Student: The target is the MGS-like domain of the carbamoyl phosphate synthase large chain from Methanocorpusculum labreanum. The site takes in its N-terminal residues, two helices and the loop between them, and the design is a helical minibinder of 85 residues.

Target sequence: NTIPLKGNVFISVTNDQKTEILPIARKLYDLGFSLYGTEGTVKFLAQNDIPMNLVRKVQEGSPNILDMIRALDVHLLINTPGDKNARADHLQIMRASIDYSIPYITTIFGAEAAVQAIESMKTNTITVEPLSHYHS

Starting binder: DRREAIKRFFKELAKQNPELSDVFKALAEGKTIKKEDEPKLLEWAKQNKHKFTREQKELLLEAIFVGNMQYMYIYIKVQKILFID

Predicted starting complex, target first:
Amino acid sequence: NTIPLKGNVFISVTNDQKTEILPIARKLYDLGFSLYGTEGTVKFLAQNDIPMNLVRKVQEGSPNILDMIRALDVHLLINTPGDKNARADHLQIMRASIDYSIPYITTIFGAEAAVQAIESMKTNTITVEPLSHYHS
Amino acid sequence: DRREAIKRFFKELAKQNPELSDVFKALAEGKTIKKEDEPKLLEWAKQNKHKFTREQKELLLEAIFVGNMQYMYIYIKVQKILFID
């Protein structure tokens, strides 16, 4: 019921946001997440030394991202649709993510906030003493 | 920046909705919503979703996300209300 601190993250972003998603994806990878994405995103991040697993778009057949959601094989989704076809898949993905209680983030700013929160929560989980002890 | 836009958005919502002022002030500051206030937020979202652009709905979700990450159910419920229902 909390944001995941480990597991599988699906990332698919429109072309004009690929440079913005790069530092976010790198942090997720460095934090130990396994990354999954659609072809364009996978190719871009691979060119930047971030390994990702390829997942089919909804329209490309099975297995696809909806199958991963239904199998609970994805724990966080970051999807920023840019065109009409991507928007149609977006609604199917959002409905499935809601039905299976998987967080579905649709903006770069949201993805950045998620990464910052995950970093913070992993730091606080390691620290036994509350940070308020040091912030008087 | 984006954080300041969120603060301005929620401060205006608090002004326009005095009965939920504490909820919107908490969201503006990235704070967790009290459990007893969750139904008020959900009902408000149901009644007011038509008033907001997609971008404004995303600002609302982002603020809920930041303040309530340990309790993702409220984020998911509001997302359903704003975009599915």
């Amino acid at each position: 019921n909390t944001i995941p601190l480990k597991g599988n993250v699906f990332i698919s972003v429109t072309n004009d946001q690929k440079t913005e998603i790069l530092p976010i994806a790198r942090k997720l990878y460095d934090l130990g997440f396994s990354l999954y994405g659609t072809e364009g995103t996978v190719k871009f991040l691979a060119q930047n030394d971030i390994p990702m697993n390829l997942v089919r778009k909804v329209q490309e057949g099975s297995p696809n991202i909806l199958d991963m959601i239904r199998a609970l094989d994805v724990h966080l989704l970051i999807n920023t649709p840019g065109d009409k076809n991507a928007r149609a898949d977006h609604l199917q993905i959002m409905r499935a993510s809601i039905d299976y209680s998987i967080p579905y983030i649709t903006t770069i700013f949201g993805a950045e906030a998620a990464v910052q929160a995950i970093e913070s929560m992993k730091t606080n989980t390691i620290t036994v003493e509350p940070l308020s002890h040091y912030h008087s | 920046d984006r954080r300041e836009a969120i603060k301005r958005f929620f401060k205006e919502l608090a002004k326009q909705n005095p009965e939920l002022s504490d909820v919107f002030k908490a969201l503006a500051e990235g704070k967790t919503i009290k459990k007893e206030d969750e139904p008020k937020l959900l009902e408000w979202a149901k009644q007011n979703k038509h008033k907001f652009t997609r971008e404004q709905k995303e600002l609302l979700l982002e603020a809920i996300f930041v303040g309530n990450m340990q309790y993702m159910y409220i984020y998911i419920k509001v997302q359903k209300i704003l975009f599915i229902d």

How do they fit together?

Tutor: The structures and binding effects here may be plausible, but all are predictions and none is measured. Binder helix 4 lies against the target's Thr107, Phe109 and Ala114, and the following loop meets target Ile3 and Met121. Binder helix 5 runs from the target's N-terminus to its Met94 and Ile98. Each mutant is made from, and compared with, the best design so far, the parent sequence.

Student: What does E58Q/E62K do in helix 4?

Tutor: It gives a far poorer predicted binder. In the parent sequence, Glu58 rests on target Thr107 and Glu62 on target Phe109, but the mutant cannot be placed reliably. Removing two negative charges and adding a positive one may suit this patch badly, though the mutations cannot be judged separately.

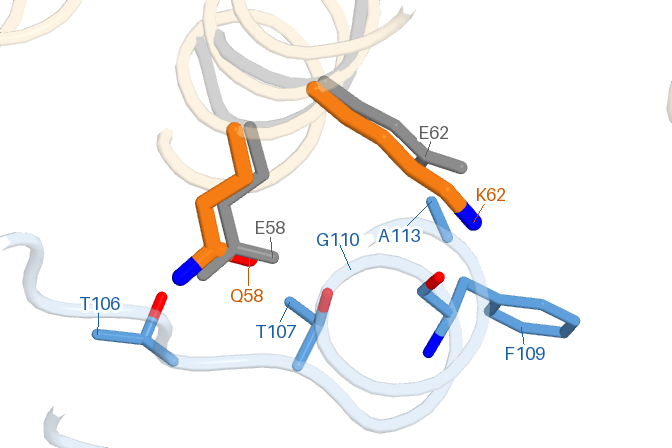
E58Q/E62K is laid onto the parent pose, with old side chains gray, new ones orange and target residues, including Thr107 and Phe109, blue. Here and below, any dashes link polar atoms that lie close in one sampled model; the description keeps to bonds found in a majority of the models.

Student: And M72Y/I76Y in helix 5?

Tutor: That pair is expected to hurt badly. Binder Met72 nestles among the target's first residues and Pro103, while binder Ile76 touches target Ile98 and Ser101. With the tyrosines, no dependable binding mode emerges. Perhaps rigid rings are too bulky for one or both spots.

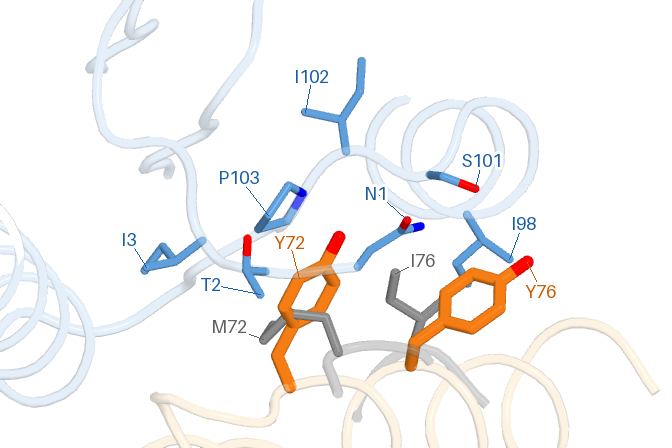
M72Y/I76Y is shown with target Ile3, Ile98, Ser101 and Pro103.

Student: How about Q70W/K80F?

Tutor: This is a much poorer predicted binder. Gln70 in the binder's loop originally meets target Met121, and Lys80 in helix 5 lies against target Ile98. Those hydrophobic partners might seem to invite aromatic rings, yet the mutant's placement is too uncertain to show what goes amiss.

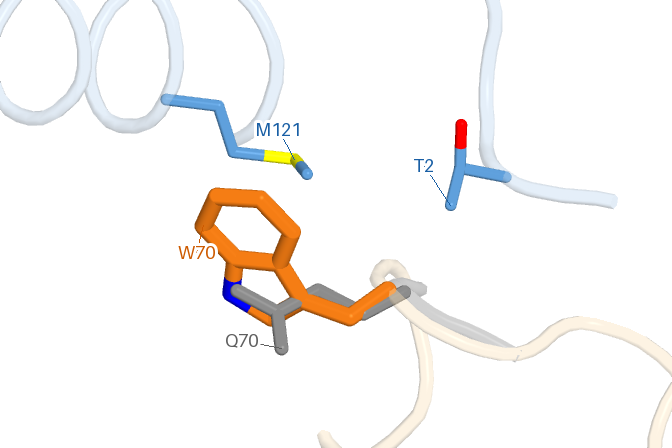
Q70W is overlaid on the parent pose beside target Thr2 and Met121.

Student: What happens with R3K/F83Y/I84F?

Tutor: It is a far better predicted binder and becomes the parent sequence. At the end of helix 5, Phe84 keeps the isoleucine's contacts with target Met94, Arg95 and Ile98 and also reaches Leu91. In binder helix 1, Lys3 meets target Phe109, whereas arginine has no lasting partner. Binder Tyr83 stays on target Met94. The larger side chain at 84 plausibly covers more hydrophobic surface, but the credit belongs to the set.

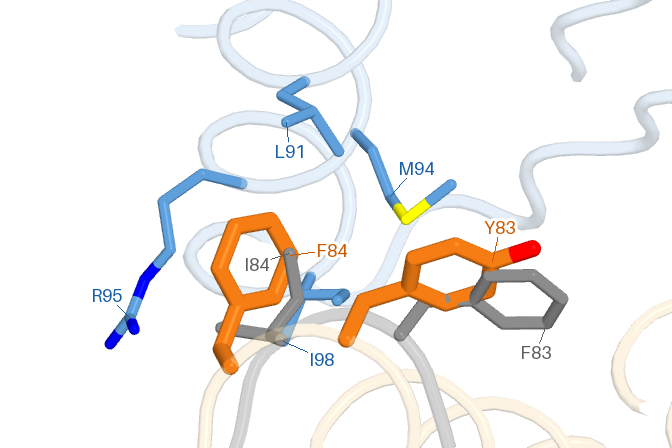
I84F and F83Y appear with target Leu91, Met94, Arg95 and Ile98.

Student: From there, what about R54Q/F65Y/M69I?

Tutor: The combination is expected to hurt. Gln54 removes a positive charge near target Arg87, which looks sensible. However, binder Tyr65 loses the phenylalanine's contact with target Ile3. In the loop, Ile69 still touches target Ile3 but gives up the methionine's backbone hydrogen bond to it, along with its contacts with target Ala113, Ala114 and Ala117. These losses probably outweigh any relief from repulsion.

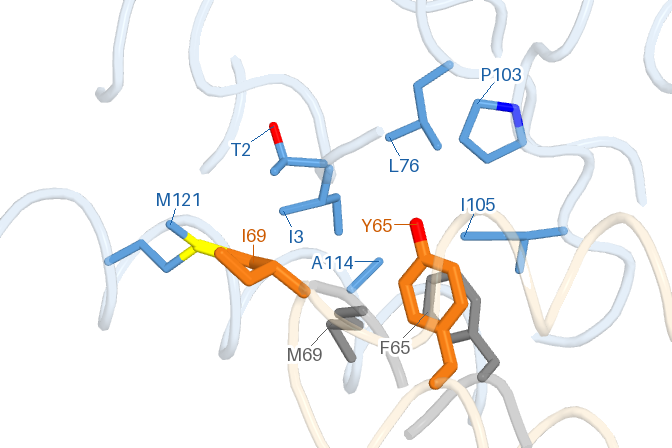
M69I and F65Y are drawn near target Ile3, Ile105, Ala114 and Met121.

Student: What does Q70E do on its own?

Tutor: It makes a poorer predicted binder. Binder Gln70 now only grazes target Asn1 and Thr2, and glutamate does likewise while brushing target Met121. The backbone hydrogen bond from binder Tyr73 to target Asn1 disappears, so the new charge may unsettle this edge.

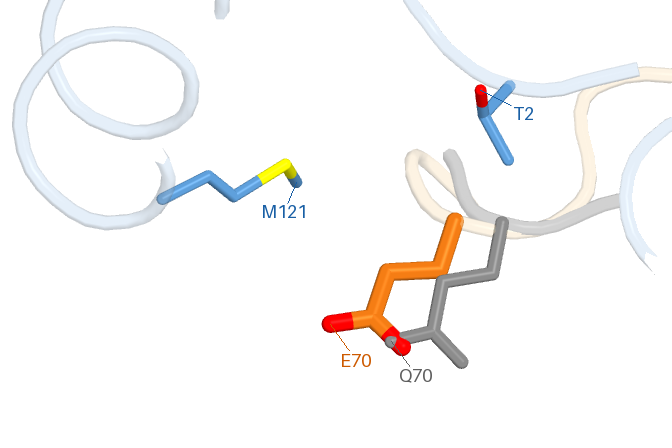
Q70E is shown beside target Thr2 and Met121.

Student: And K80I?

Tutor: It is expected to hurt a great deal. Binder Lys80 leans on target Ile98, while the isoleucine mutant has no trustworthy docked position. Lysine offers a flexible hydrocarbon stem with a charged tip that can stay in water. Both hydrophobic replacements, this one and the earlier phenylalanine, lack that combination, which may matter.

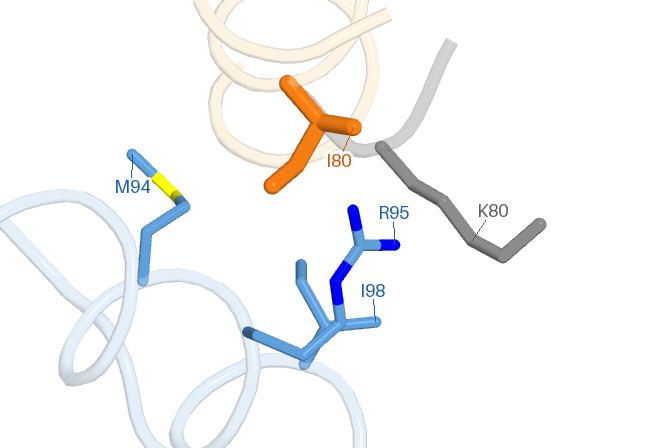
K80I appears with target Met94, Arg95 and Ile98.

Student: How does E62Q fare?

Tutor: The mutant is a poorer predicted binder. In the parent sequence, Glu62 hydrogen-bonds to target Thr107 and touches target Phe109. Glutamine keeps only the contact with that ring, and binder Lys3 and Ile6 come away from it. A carboxylate is a stronger hydrogen-bond acceptor than an amide and may steady the whole corner.

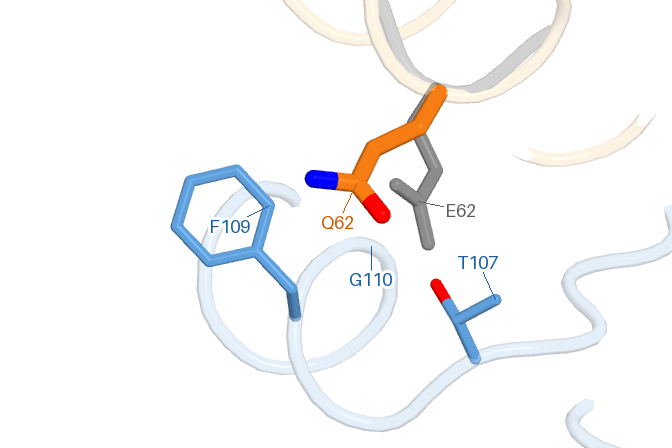
E62Q is drawn with target Thr107, Phe109 and Gly110.

Student: What about Q79F, in the middle of helix 5?

Tutor: A far poorer predicted binder results, with no reliable placement. Binder Gln79 sits against target Met94 and Ile98 and hydrogen-bonds to the backbone of target Tyr104. Phenylalanine cannot supply that side-chain bond, and might leave a polar backbone group covered but unpartnered.

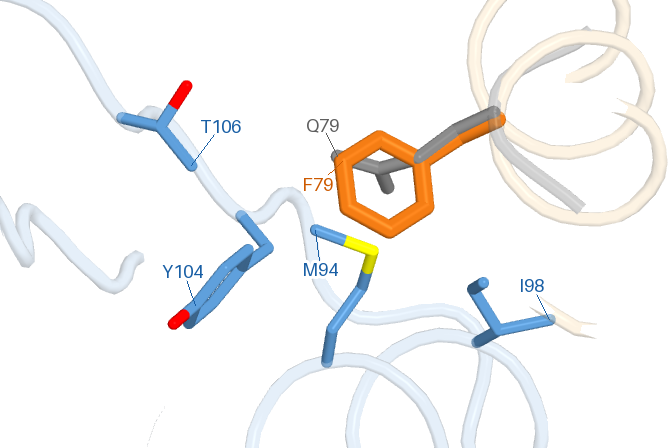
Q79F is laid onto the parent pose among target Met94, Ile98, Tyr104 and Thr106.

Student: What is the effect of R2K in helix 1?

Tutor: It is expected to hurt. Both arginine and lysine lie against target Phe109, so the local contacts do not explain the result. Farther off, binder Tyr73 loses its backbone bond to target Asn1, but the connection is unclear.

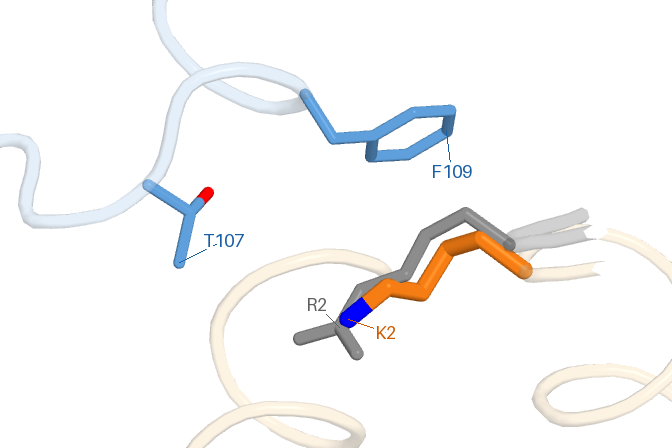
R2K is shown near target Thr107 and Phe109.

Student: And M69P/Y83F?

Tutor: This pair is expected to help, and it is carried forward. Binder Pro69 keeps the backbone bond to target Ile3 and the contact with target Ala117, trading the methionine's other packing for target Met121. Binder Phe65 picks up target Ala113, and binder Met72 picks up target Ile3. Position 83 returns to phenylalanine, still on target Met94. Proline may stiffen the loop in a useful shape, although its contribution is not isolated.

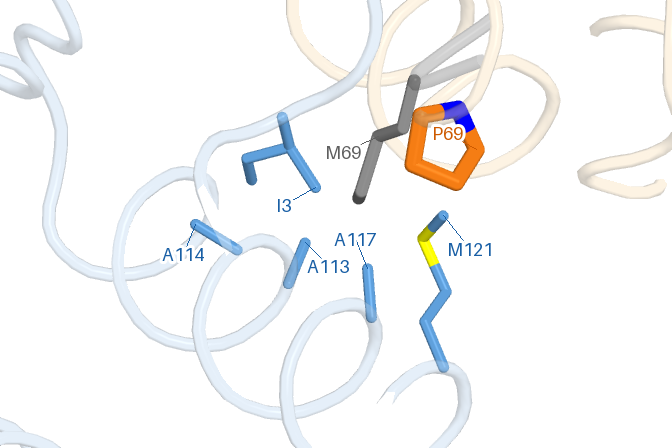
M69P appears with target Ile3, Ala117 and Met121.

Student: What comes of E62D/Q79K/F83Y?

Tutor: It is a much poorer predicted binder, even though all three positions keep their partners. Binder Asp62 still bonds to target Thr107, Lys79 to the backbone of target Tyr104, and Tyr83 still touches target Met94. Elsewhere, binder Glu58 leaves target Thr107, and binder Pro69 loses target Ile3 and Met121. The contacts do not single out a responsible mutation.

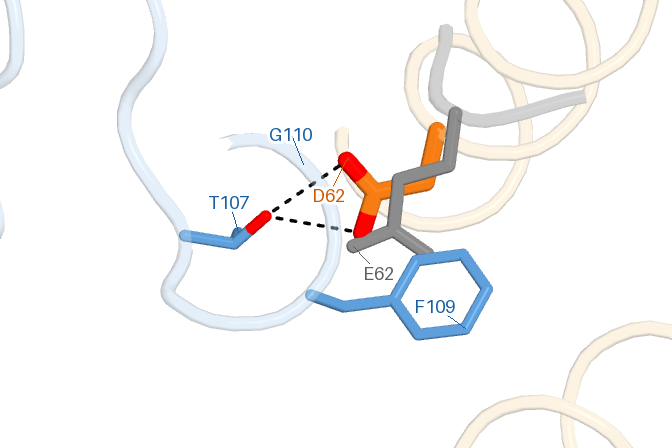
E62D is drawn beside target Thr107, Phe109 and Gly110.

Student: How about Y73I, near the start of helix 5?

Tutor: That is expected to hurt severely. Binder Tyr73 makes a backbone hydrogen bond with target Asn1, whereas isoleucine has no consistent contact with the target. Binder Pro69 also slips off target Met121. A short, branched side chain may support this end of the interface poorly.

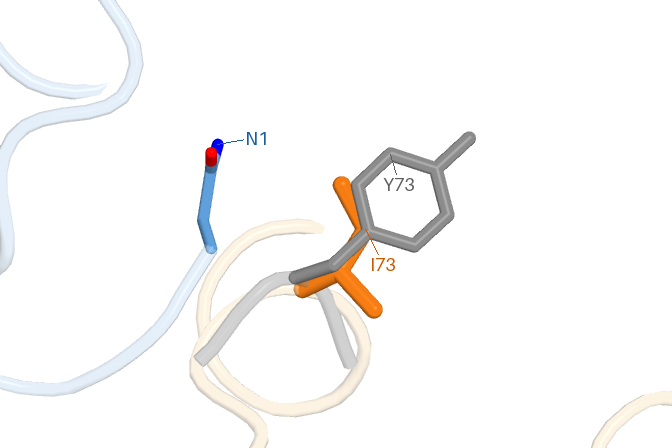
Y73I is shown with target Asn1.

Student: And Y73W at the same position?

Tutor: It too is a poorer predicted binder than the parent sequence, though by less. Tryptophan only skims target Asn1, without the hydrogen bond. Binder Pro69 loses target Met121, and binder Phe84 loses target Leu91. An aromatic ring seems to replace part of what tyrosine provides.

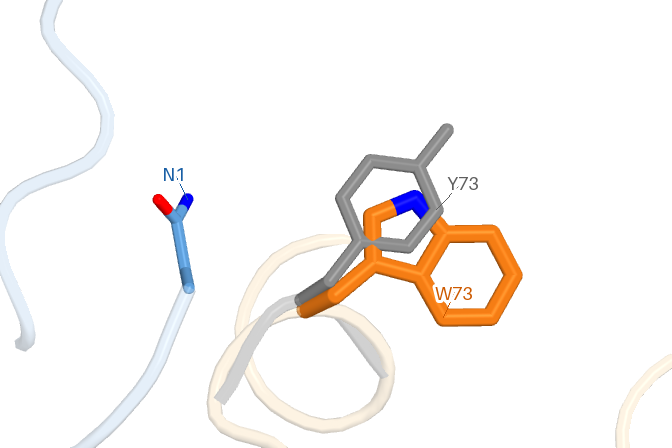
Y73W is shown with target Asn1.

Student: What does E62D do by itself?

Tutor: It gives a better predicted binder, the new parent sequence. Like glutamate, Asp62 hydrogen-bonds to target Thr107 and touches target Phe109. Binder Val66 gains target Ala113, although binder Phe65 leaves target Ile105, and the backbone bonds from Pro69 and Met72 to the target's N-terminus go. The shorter acid may seat helix 4 more favorably. This suggests that the earlier triple mutant's trouble lies with Q79K, F83Y or the combination.

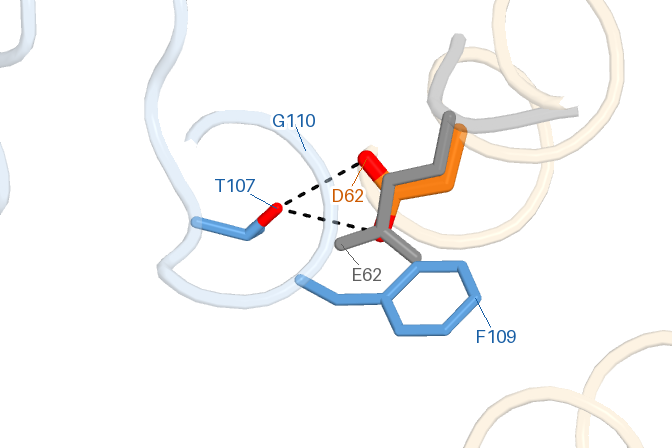
E62D appears with target Thr107, Phe109 and Gly110.

Student: What about M72N/F84D?

Tutor: Together they are expected to hurt greatly, leaving no convincing arrangement of the complex. Binder Met72 normally covers target Thr2, Ile3 and Pro103, and binder Phe84 covers the patch around target Leu91 and Ile98. Small polar side chains probably forfeit hydrophobic burial at the ends of helix 5, even with target Arg95 near the new acid.

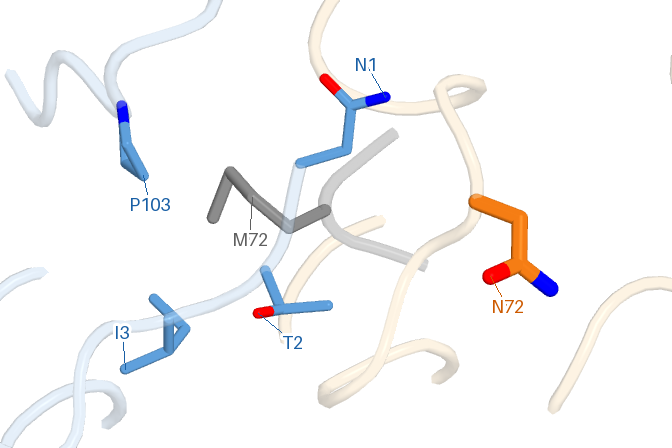
M72N is overlaid on the parent pose near target Asn1, Thr2, Ile3 and Pro103.

Student: How does I6W/F84W turn out?

Tutor: It is a far poorer predicted binder. In the parent sequence, Ile6 of helix 1 touches target Phe109, and Phe84 fits against target Leu91, Met94, Arg95 and Ile98. The mutant's position is uncertain, so its contacts cannot be read. Tryptophan may be too large at either place.

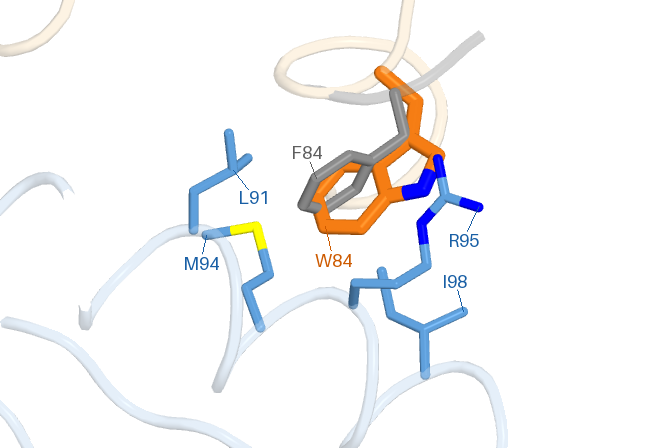
F84W is drawn with target Leu91, Met94, Arg95 and Ile98.

Student: And V66E, in the loop after helix 4?

Tutor: This mutation is expected to hurt a lot. Binder Val66 touches target Phe109 and Ala113, and glutamate keeps only the former. Holding a charge against this nonpolar surface likely costs it favorable interactions with water.

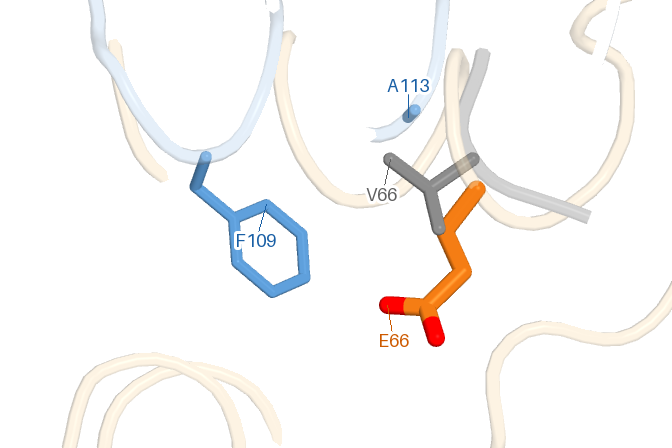
V66E appears beside target Phe109 and Ala113.

Student: Which design comes out best overall?

Tutor: The one carrying R3K/E62D/M69P/I84F. It is a far better predicted binder than the start, and its interface is modelled with confidence.

Final binder: DRKEAIKRFFKELAKQNPELSDVFKALAEGKTIKKEDEPKLLEWAKQNKHKFTREQKELLLDAIFVGNPQYMYIYIKVQKILFFD

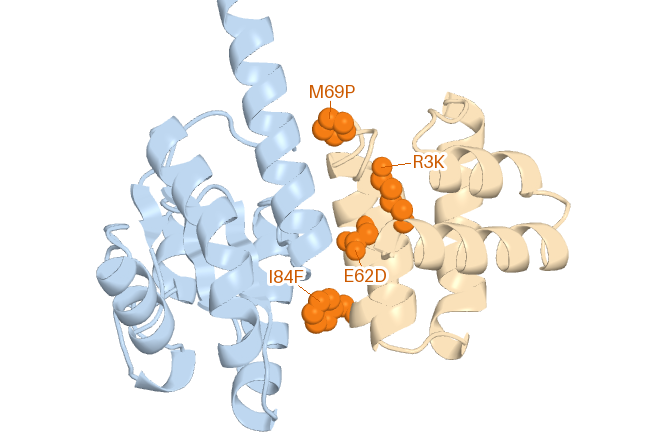
The final complex shows the target in pale blue and the binder in pale orange, with side chains that differ from the start as orange spheres.

Student: So what does this target want from a binder?

Tutor: The predictions favor well-sized hydrophobic side chains with a few precise polar contacts. In binder helix 5, Ile76, Phe83 and Phe84 cover the surface around target Met94 and Ile98, with Lys80 alongside. Binder Tyr75 and Gln79 bond to the backbone of target Tyr104. Near the target's N-terminus, the binder does best with flexible Met72 and with tyrosine at 73. Nonpolar Phe65, Val66 and Pro69 of the binder line the target helix from Phe109 to Met121. Binder position 62 favors an acid, preferably aspartate, to bond with target Thr107, while binder Arg2, Lys3 and Ile6 gather around target Phe109.

The predictions argue against glutamate at binder positions 66 or 70, losing the acid at 62, hydrophobic replacements for Gln79 or Lys80, and exchanging Tyr73 or Arg2 for the alternatives tried. Less certainly, because those mutations come in pairs, they also disfavor small polar residues at 72 and 84 and extra aromatic bulk where a side chain already fits.